Tuning a minibinder against an HPt domain

Target, an HPt domain-containing protein from Croceibacter atlanticus: MYNLNDIKDIANGDQEFLRTLIKTFIVEVPPDANGLSEAVENGNAALAYQYAHKLKPNLKSFGLNLDFEIGVIENWSERKTEQENAAKASLAISSTIHKVIKSLREDYSL

Starting binder, 77 residues: MSREERKFQAPAELLKNSVLLRIAELEDAGELDPDALERVISEGIERGVEQLPERYRRRGRRALNRMVRRGVREERQ

Modelled complex:
């Protein structure tokens, strides 16, 4: 579901710092996923791009394997007739984020 | 990259992208000017520092200030 090898390497054995990185993900990522969904629903490809761009390093560093879905969002403004595909990608991103955060909270008592 | 910069790289990346998003929101509203830009950057860095553990805040402020300003500048060029 997630892979913290990159994050653990950064923390380098500092468990408080590791927990800080995880807490930051849990706090910051859900509002971004909501903002992405709203931008897609409103047809605002420019803002949707910026939300996806903001999410991308977090989703990669936690190993969530959402590169395809992020790419669909980022390229949406170049393909005006594909809002429905952006909506599907946004739903997949949100669903994965929800599951991962639930697992992170359980696994790290957060 | 120094050892200190490596520790703060992930927080800095997140904070940079948060600042870029806020800039885009101001541009969308027609409210971006040089003073608003500096305010968004400065306030974003302060917010990011406050999320760090207390013992890392001095070091983190120095690292985040440098890394975030560089990253925002590079992305906006």
């Amino acid at each position: 579901m997630y892979n913290l090898n990159d994050i653990k390497d950064i923390a380098n054995g500092d468990q408080e710092f590791l927990r800080t990185l995880i807490k930051t993900f849990i706090v910051e990522v859900p509002p971004d996923a909501n903002g992405l969904s709203e931008a897609v629903e409103n047809g605002n490809a420019a803002l949707a791009y910026q939300y996806a761009h903001k999410l991308k390093p977090n989703l990669k560093s936690f190993g969530l394997n959402l590169d395809f879905e992020i790419g669909v969002i980022e390229n949406w403004s170049e393909r005006k007739t594909e809002q429905e595909n952006a909506a599907k990608a946004s739903l997949a991103i949100s669903s994965t984020i929800h599951k991962v955060i639930k697992s992170l909270r359980e696994d790290y008592s957060l | 990259m120094s050892r200190e910069e490596r520790k703060f790289q992930a927080p800095a990346e997140l904070l940079k992208n948060s600042v870029l998003l806020r800039i885009a929101e101001l541009e969308d509203a027609g409210e971006l000017d040089p003073d608003a830009l500096e305010r968004v950057i400065s306030e974003g860095i302060e917010r990011g520092v406050e999320q760090l553990p207390e013992r890392y805040r001095r070091r983190g402020r120095r690292a985040l200030n440098r890394m975030v300003r560089r990253g925002v500048r590079e992305e906006r060029q």

The site is mostly helical. On the target, Ile10, Phe17 and Leu21 offer hydrophobic surface near the acidic Asp14 and Glu16, and the site continues across Gln50, Tyr51, His53, Lys54, Pro57 and Asn58. The binder lays its first helix along this face, with support from its other helices and a loop.

All structures and binding effects here are computed, not measured. Each mutant is built on and compared with the reference, the best design so far.

Q: Binder Ala10, in the first helix, only grazes target Ile10. What does A10Y do?

A: It is predicted to boost binding and becomes the reference. Tyr10 nestles against target Ile7, Leu21, Asn58, Ser61 and Phe62 and hydrogen-bonds to Asn58. Filling this largely hydrophobic space probably outweighs the polar links lost to target Asp14 and Glu28.

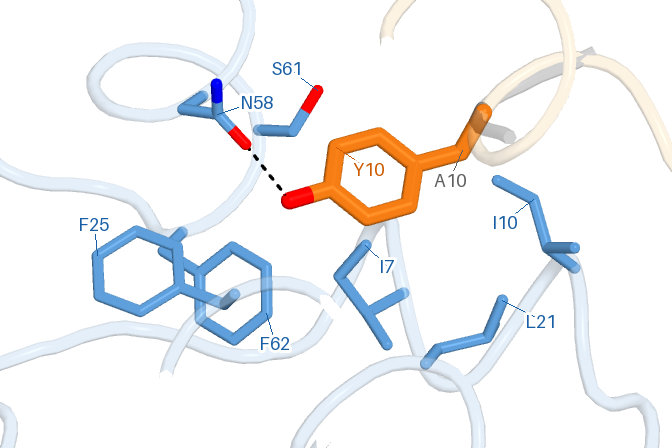
A10Y among target Ile7, Leu21, Asn58, Ser61 and Phe62, with the old side chain gray, the new one orange and target residues blue. Dashes in these pictures mark polar contacts in a single prediction; the text goes by what most predictions agree on, which may be fewer bonds.

Q: Nearby, binder Arg6 brushes target Ile10, while Lys7 touches target Phe17 and hydrogen-bonds to the Ala11 backbone. How does R6Y/K7F fare?

A: The pair is expected to enhance affinity, and both mutations join the reference. Tyr6 lies against target Asp9 and Ile10, hydrogen-bonding to Asp9, while Phe7 covers Ala11 and Phe17. Rings may suit this patch better than flexible charged chains, though this mutant cannot divide the credit.

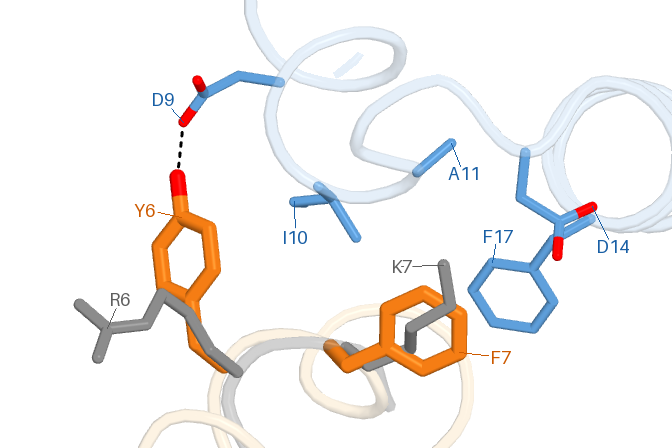
R6Y/K7F beside target Asp9, Ile10, Ala11 and Phe17.

Q: With binder Tyr6 bonded to target Asp9 and Phe7 against Ala11 and Phe17, what if Y6F/F7Y moves the hydroxyl?

A: The swap is predicted to diminish binding sharply. Both rings keep their neighbors, but the hydrogen bond to target Asp9 gives way to one from Tyr7 to Asp14. Hydroxyl placement seems to matter, although either mutation could be responsible.

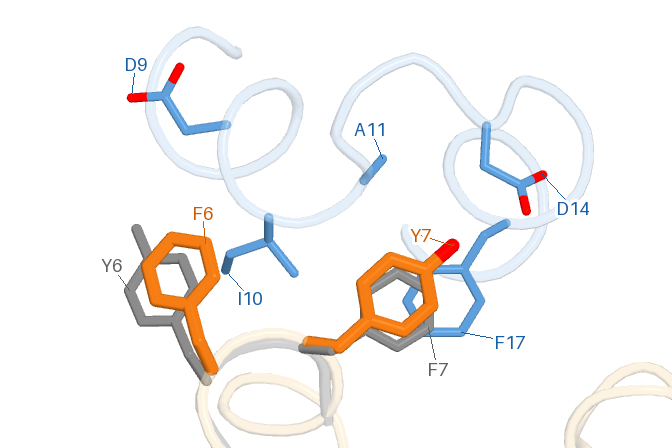
Y6F/F7Y with target Asp9, Ile10, Ala11, Asp14 and Phe17.

Q: Binder Glu13 rests on target Pro57, and Leu52, in a loop, skims target Phe17. What comes of E13R/L52D?

A: Expected affinity falls steeply. The model cannot place the binder reliably, so there are no new contacts to read and no way to separate the two charge changes.

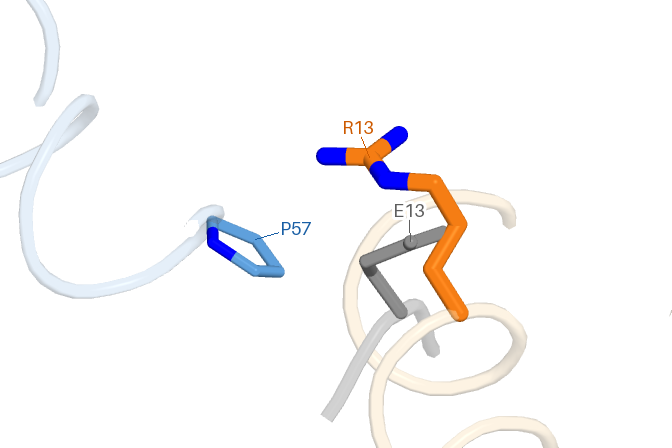
The E13R mutation next to target Pro57.

Q: In the third helix, binder Arg55 forms salt bridges with target Asp14 and Glu16. What about R55N?

A: This is predicted to diminish binding. Short, neutral Asn55 hardly reaches Glu16, and the lost charge pairing may contribute in this reference.

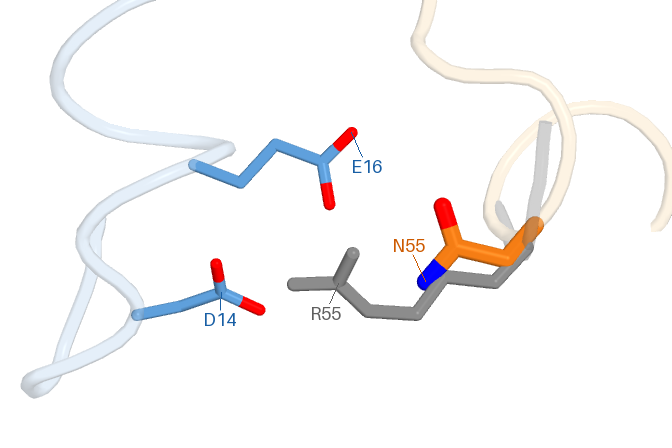
R55N near target Asp14 and Glu16.

Q: Binder Phe8 leans on target Phe17, and Tyr10 sits among target Ile7, Leu21 and Asn58. How does F8E/Y10W do?

A: It is expected to reduce affinity greatly, and no dependable binding arrangement emerges. Glutamate may be unwelcome beside Phe17, or tryptophan too bulky for the space that holds tyrosine.

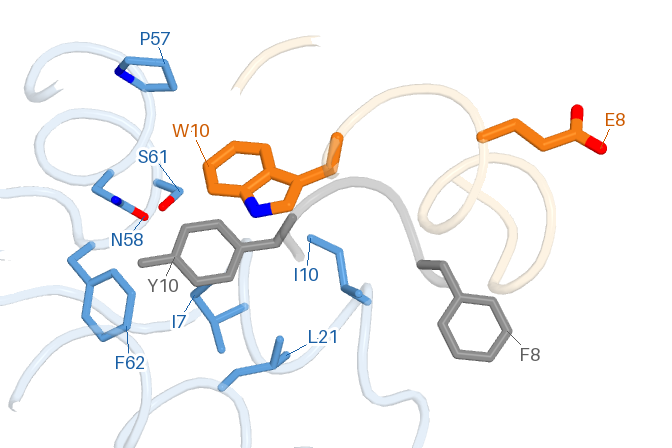
F8E/Y10W with target Ile7, Leu21, Asn58 and Phe62.

Q: What does F7Y/Y10D do, given that binder Phe7 covers target Ala11 and Phe17 and Tyr10 hydrogen-bonds to Asn58?

A: Predicted binding is much weaker. The binder shifts, neither new residue holds a stable contact, and Tyr6 lets go too. A small, charged aspartate is a plausible misfit in Tyr10's hydrophobic surroundings, but its effect is not isolated.

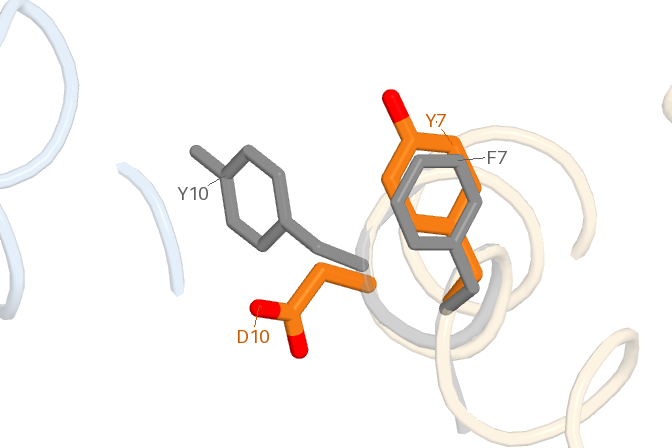
F7Y/Y10D with the old binder laid onto the new pose and no target residue close enough to draw.

Q: Can leucine stand in for the binder ring on target Ala11 and Phe17, as F7L?

A: The mutation is predicted to diminish binding severely. Leu7 retains Phe17 but misses Ala11, and binder Tyr6 loses its bond to target Asp9. Hydrophobicity alone seems insufficient, and the ring's size or flatness probably matters.

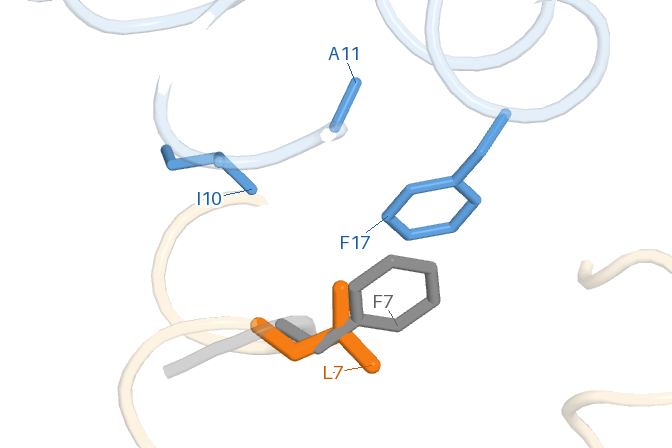
F7L beside target Ile10, Ala11 and Phe17.

Q: Binder Leu52 makes only glancing contact with target Phe17. What does L52D do alone?

A: It is expected to reduce affinity drastically, leaving the binder's placement uncertain. This mutation could thus account for the E13R/L52D result. A negative charge may sit poorly so near the target's acidic patch.

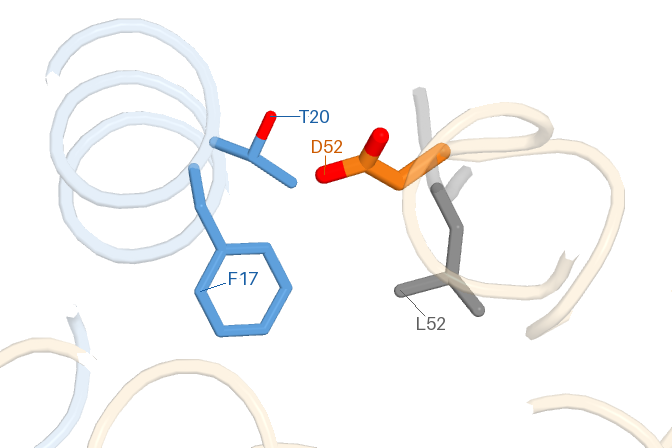
L52D laid onto the earlier design's pose, near target Phe17 and Thr20.

Q: And L52V, a smaller hydrophobic residue at that same spot by target Phe17?

A: Again, predicted binding drops steeply. Val52 keeps no lasting contact, binder Phe8 and Tyr56 leave target Phe17, and Pro53 leaves target Thr20. Valine's branching close to the backbone may disturb how the loop positions its neighbors.

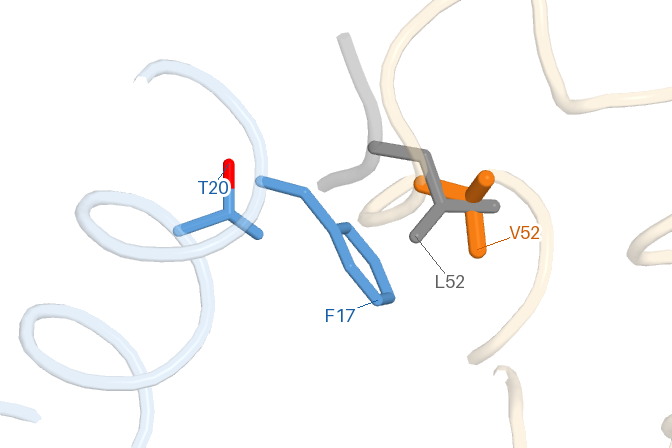
L52V near target Phe17 and Thr20.

Q: Binder Tyr6 touches target Asp9 and Ile10. What happens when Y6R restores the starting arginine?

A: The reversal is predicted to diminish binding strongly. Arg6 finds no steady partner, binder Phe7 slips off target Ala11, and Phe8 leaves Phe17. Tyr6 therefore appears to contribute to the R6Y/K7F gain, perhaps by settling this end of the helix.

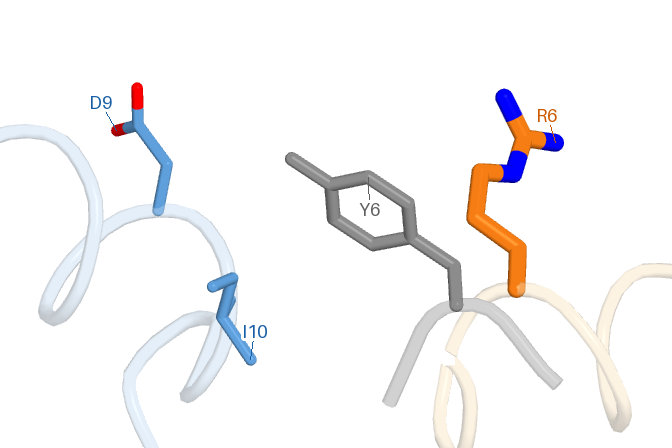
Y6R beside target Asp9 and Ile10.

Q: The binder's loop residue Pro53 sits against target Glu16, Phe17 and Thr20. What is the effect of P53R?

A: A large loss of affinity is expected, with no trustworthy model of the complex. Although arginine could pair with Glu16, proline's compact, rigid ring may be needed to shape the loop.

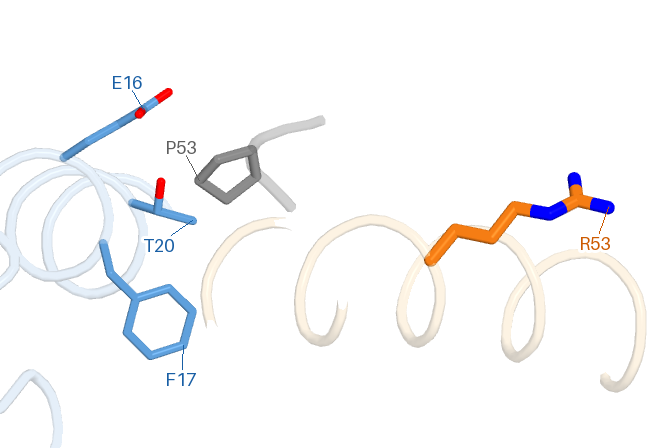
P53R laid onto the earlier design's pose, with target Glu16, Phe17 and Thr20.

Q: L21K/P53Y replaces that proline along with binder Leu21, which lies against target Tyr51 and Lys54. How does it fare?

A: It is predicted to diminish binding heavily, and the binder again lacks a reliable position. Lysine could be repelled by target Lys54, and losing proline could unsettle the loop. Either might be enough.

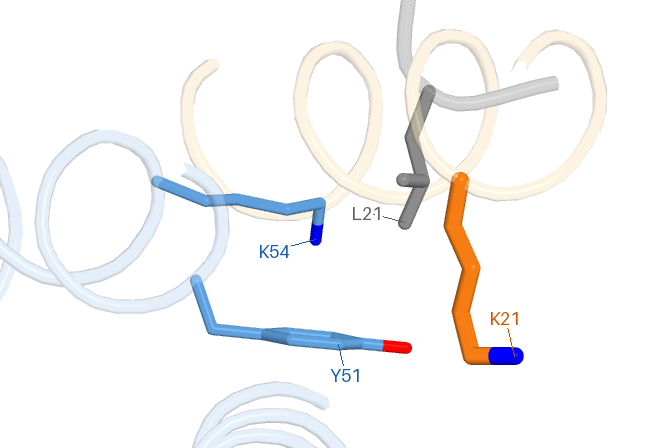
L21K laid onto the earlier design's pose, beside target Tyr51 and Lys54.

Q: What does L52Q do in place of the binder leucine that skims target Phe17?

A: It is expected to enhance affinity and becomes the reference. Gln52 itself still only grazes Phe17. Elsewhere, binder Tyr10 adds contacts with target Ile10 and Pro57 and a hydrogen bond to Ser61, while Tyr6 releases Asp9 and Ile10. The benefit looks indirect, and the contacts do not explain why glutamine brings it about.

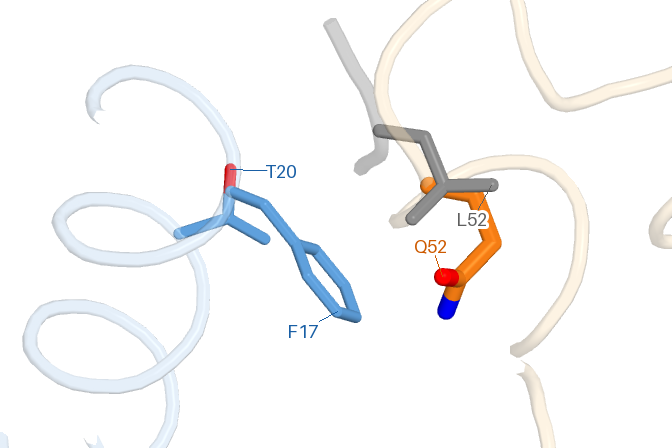
L52Q near target Phe17 and Thr20.

Q: Binder Phe7 now rests on target Phe17, and Glu75, in the third helix, hydrogen-bonds to target His53. What does F7R/E75D do?

A: Together they are predicted to diminish binding markedly. Arg7 keeps Phe17 and gains a salt bridge to target Asp14, but Asp75 scarcely reaches His53. Hydrogen bonds from binder Tyr10, Asn17 and Asp28 also disappear, suggesting a loosening across the interface.

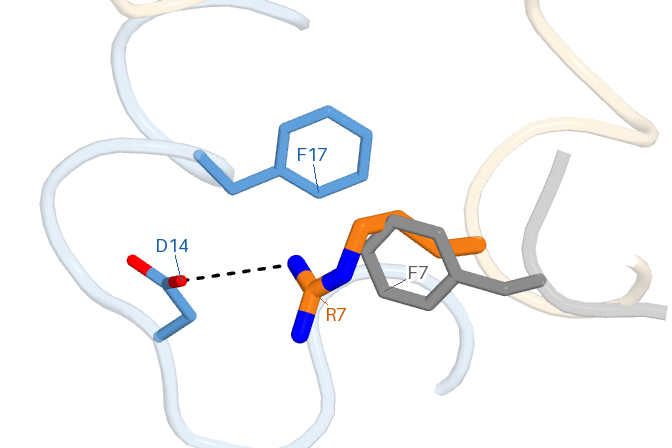
The F7R mutation with target Asp14 and Phe17.

Q: What if F7R alone replaces the binder ring on target Phe17?

A: It is expected to reduce affinity, though less than the pair. The salt bridge to target Asp14 forms again, while binder Tyr10 loses its bond to target Ser61. The charge pair apparently cannot make up for the ring and that bond.

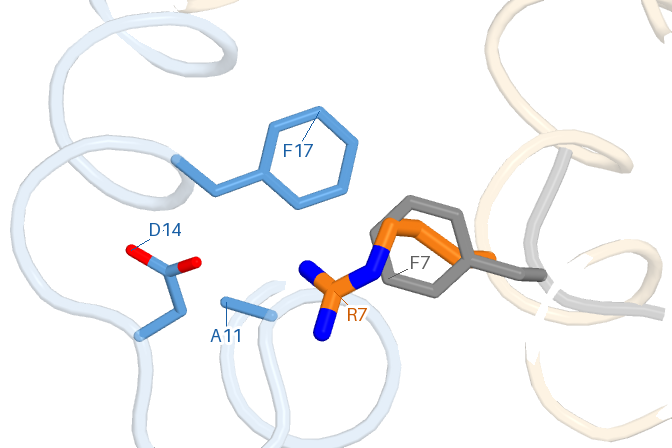
F7R beside target Ala11, Asp14 and Phe17.

Q: Binder Arg55 still pairs with target Asp14 and Glu16. How does R55T compare?

A: Predicted binding is essentially unchanged, and the reference keeps arginine. Thr55 gives up the salt bridges and only brushes Glu16, so they seem dispensable here. Asparagine, tested in an earlier reference, loses them too, and the contacts do not explain the different outcomes.

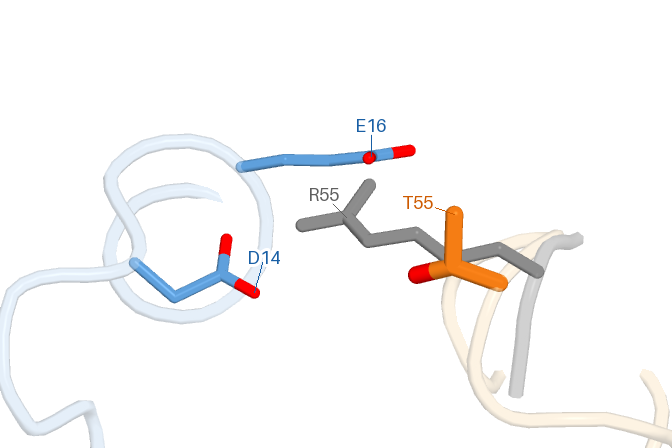
R55T near target Asp14 and Glu16.

Q: What does E75D do by itself to the binder glutamate bonded to target His53?

A: It is expected to reduce affinity substantially. Asp75 has no stable contact, and binder Asn17 also loses its hydrogen bond to His53. The charge is the same, so glutamate's extra reach is probably what counts.

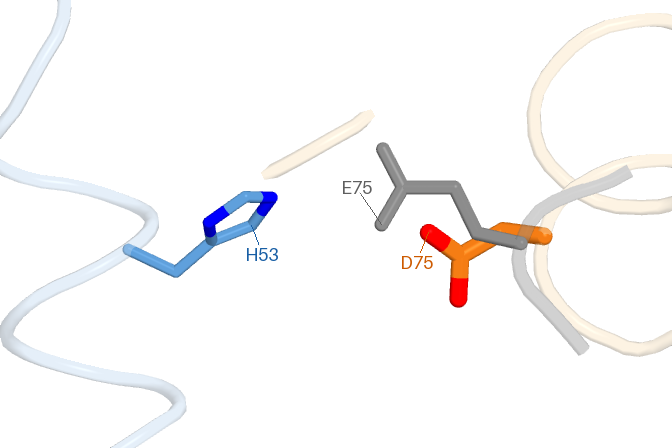
E75D next to target His53.

The best design overall carries R6Y/K7F/A10Y/L52Q. It is predicted to bind far better than the start, with a confidently modelled interface.

Final binder: MSREEYFFQYPAELLKNSVLLRIAELEDAGELDPDALERVISEGIERGVEQQPERYRRRGRRALNRMVRRGVREERQ

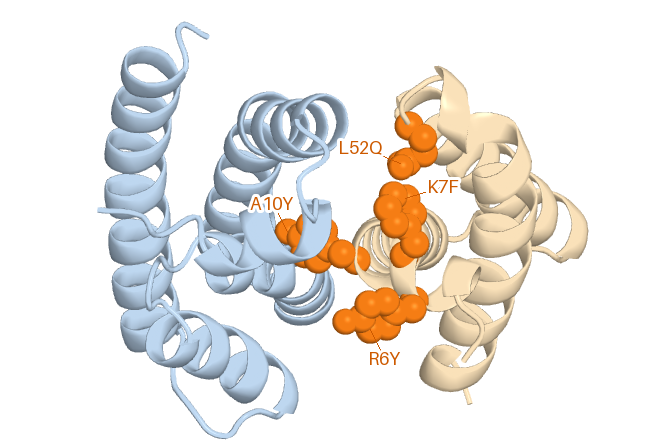
The whole final complex, with the target pale blue, the binder pale orange and side chains that differ from the start as orange spheres.

For this target, the predictions favor aromatic residues early in the binder's first helix. Tyr10 is central, pressing its ring against target Ile7, Ile10, Leu21 and Pro57 and hydrogen-bonding to Asn58 and Ser61. Position 7 does best as phenylalanine against target Phe17. Tyrosine is preferred to arginine at position 6, although its direct contacts fade in the final model.

Elsewhere on the binder, the predictions favor neutral, polar glutamine at 52, proline at 53 and a glutamate at 75 long enough to reach target His53. Binder Asn17 also bonds to that histidine and Leu21 lies against target Tyr51, though neither is tested alone. Position 55 accepts arginine or threonine.

The choices they disfavor are leucine or arginine at 7, aspartate or valine at 52, arginine at 53, asparagine at 55 and aspartate at 75. Tryptophan and aspartate at 10 also look risky, though each is seen only alongside another mutation. Across these models, well-fitted rings and well-placed hydrogen bonds appear to count for more than added salt bridges.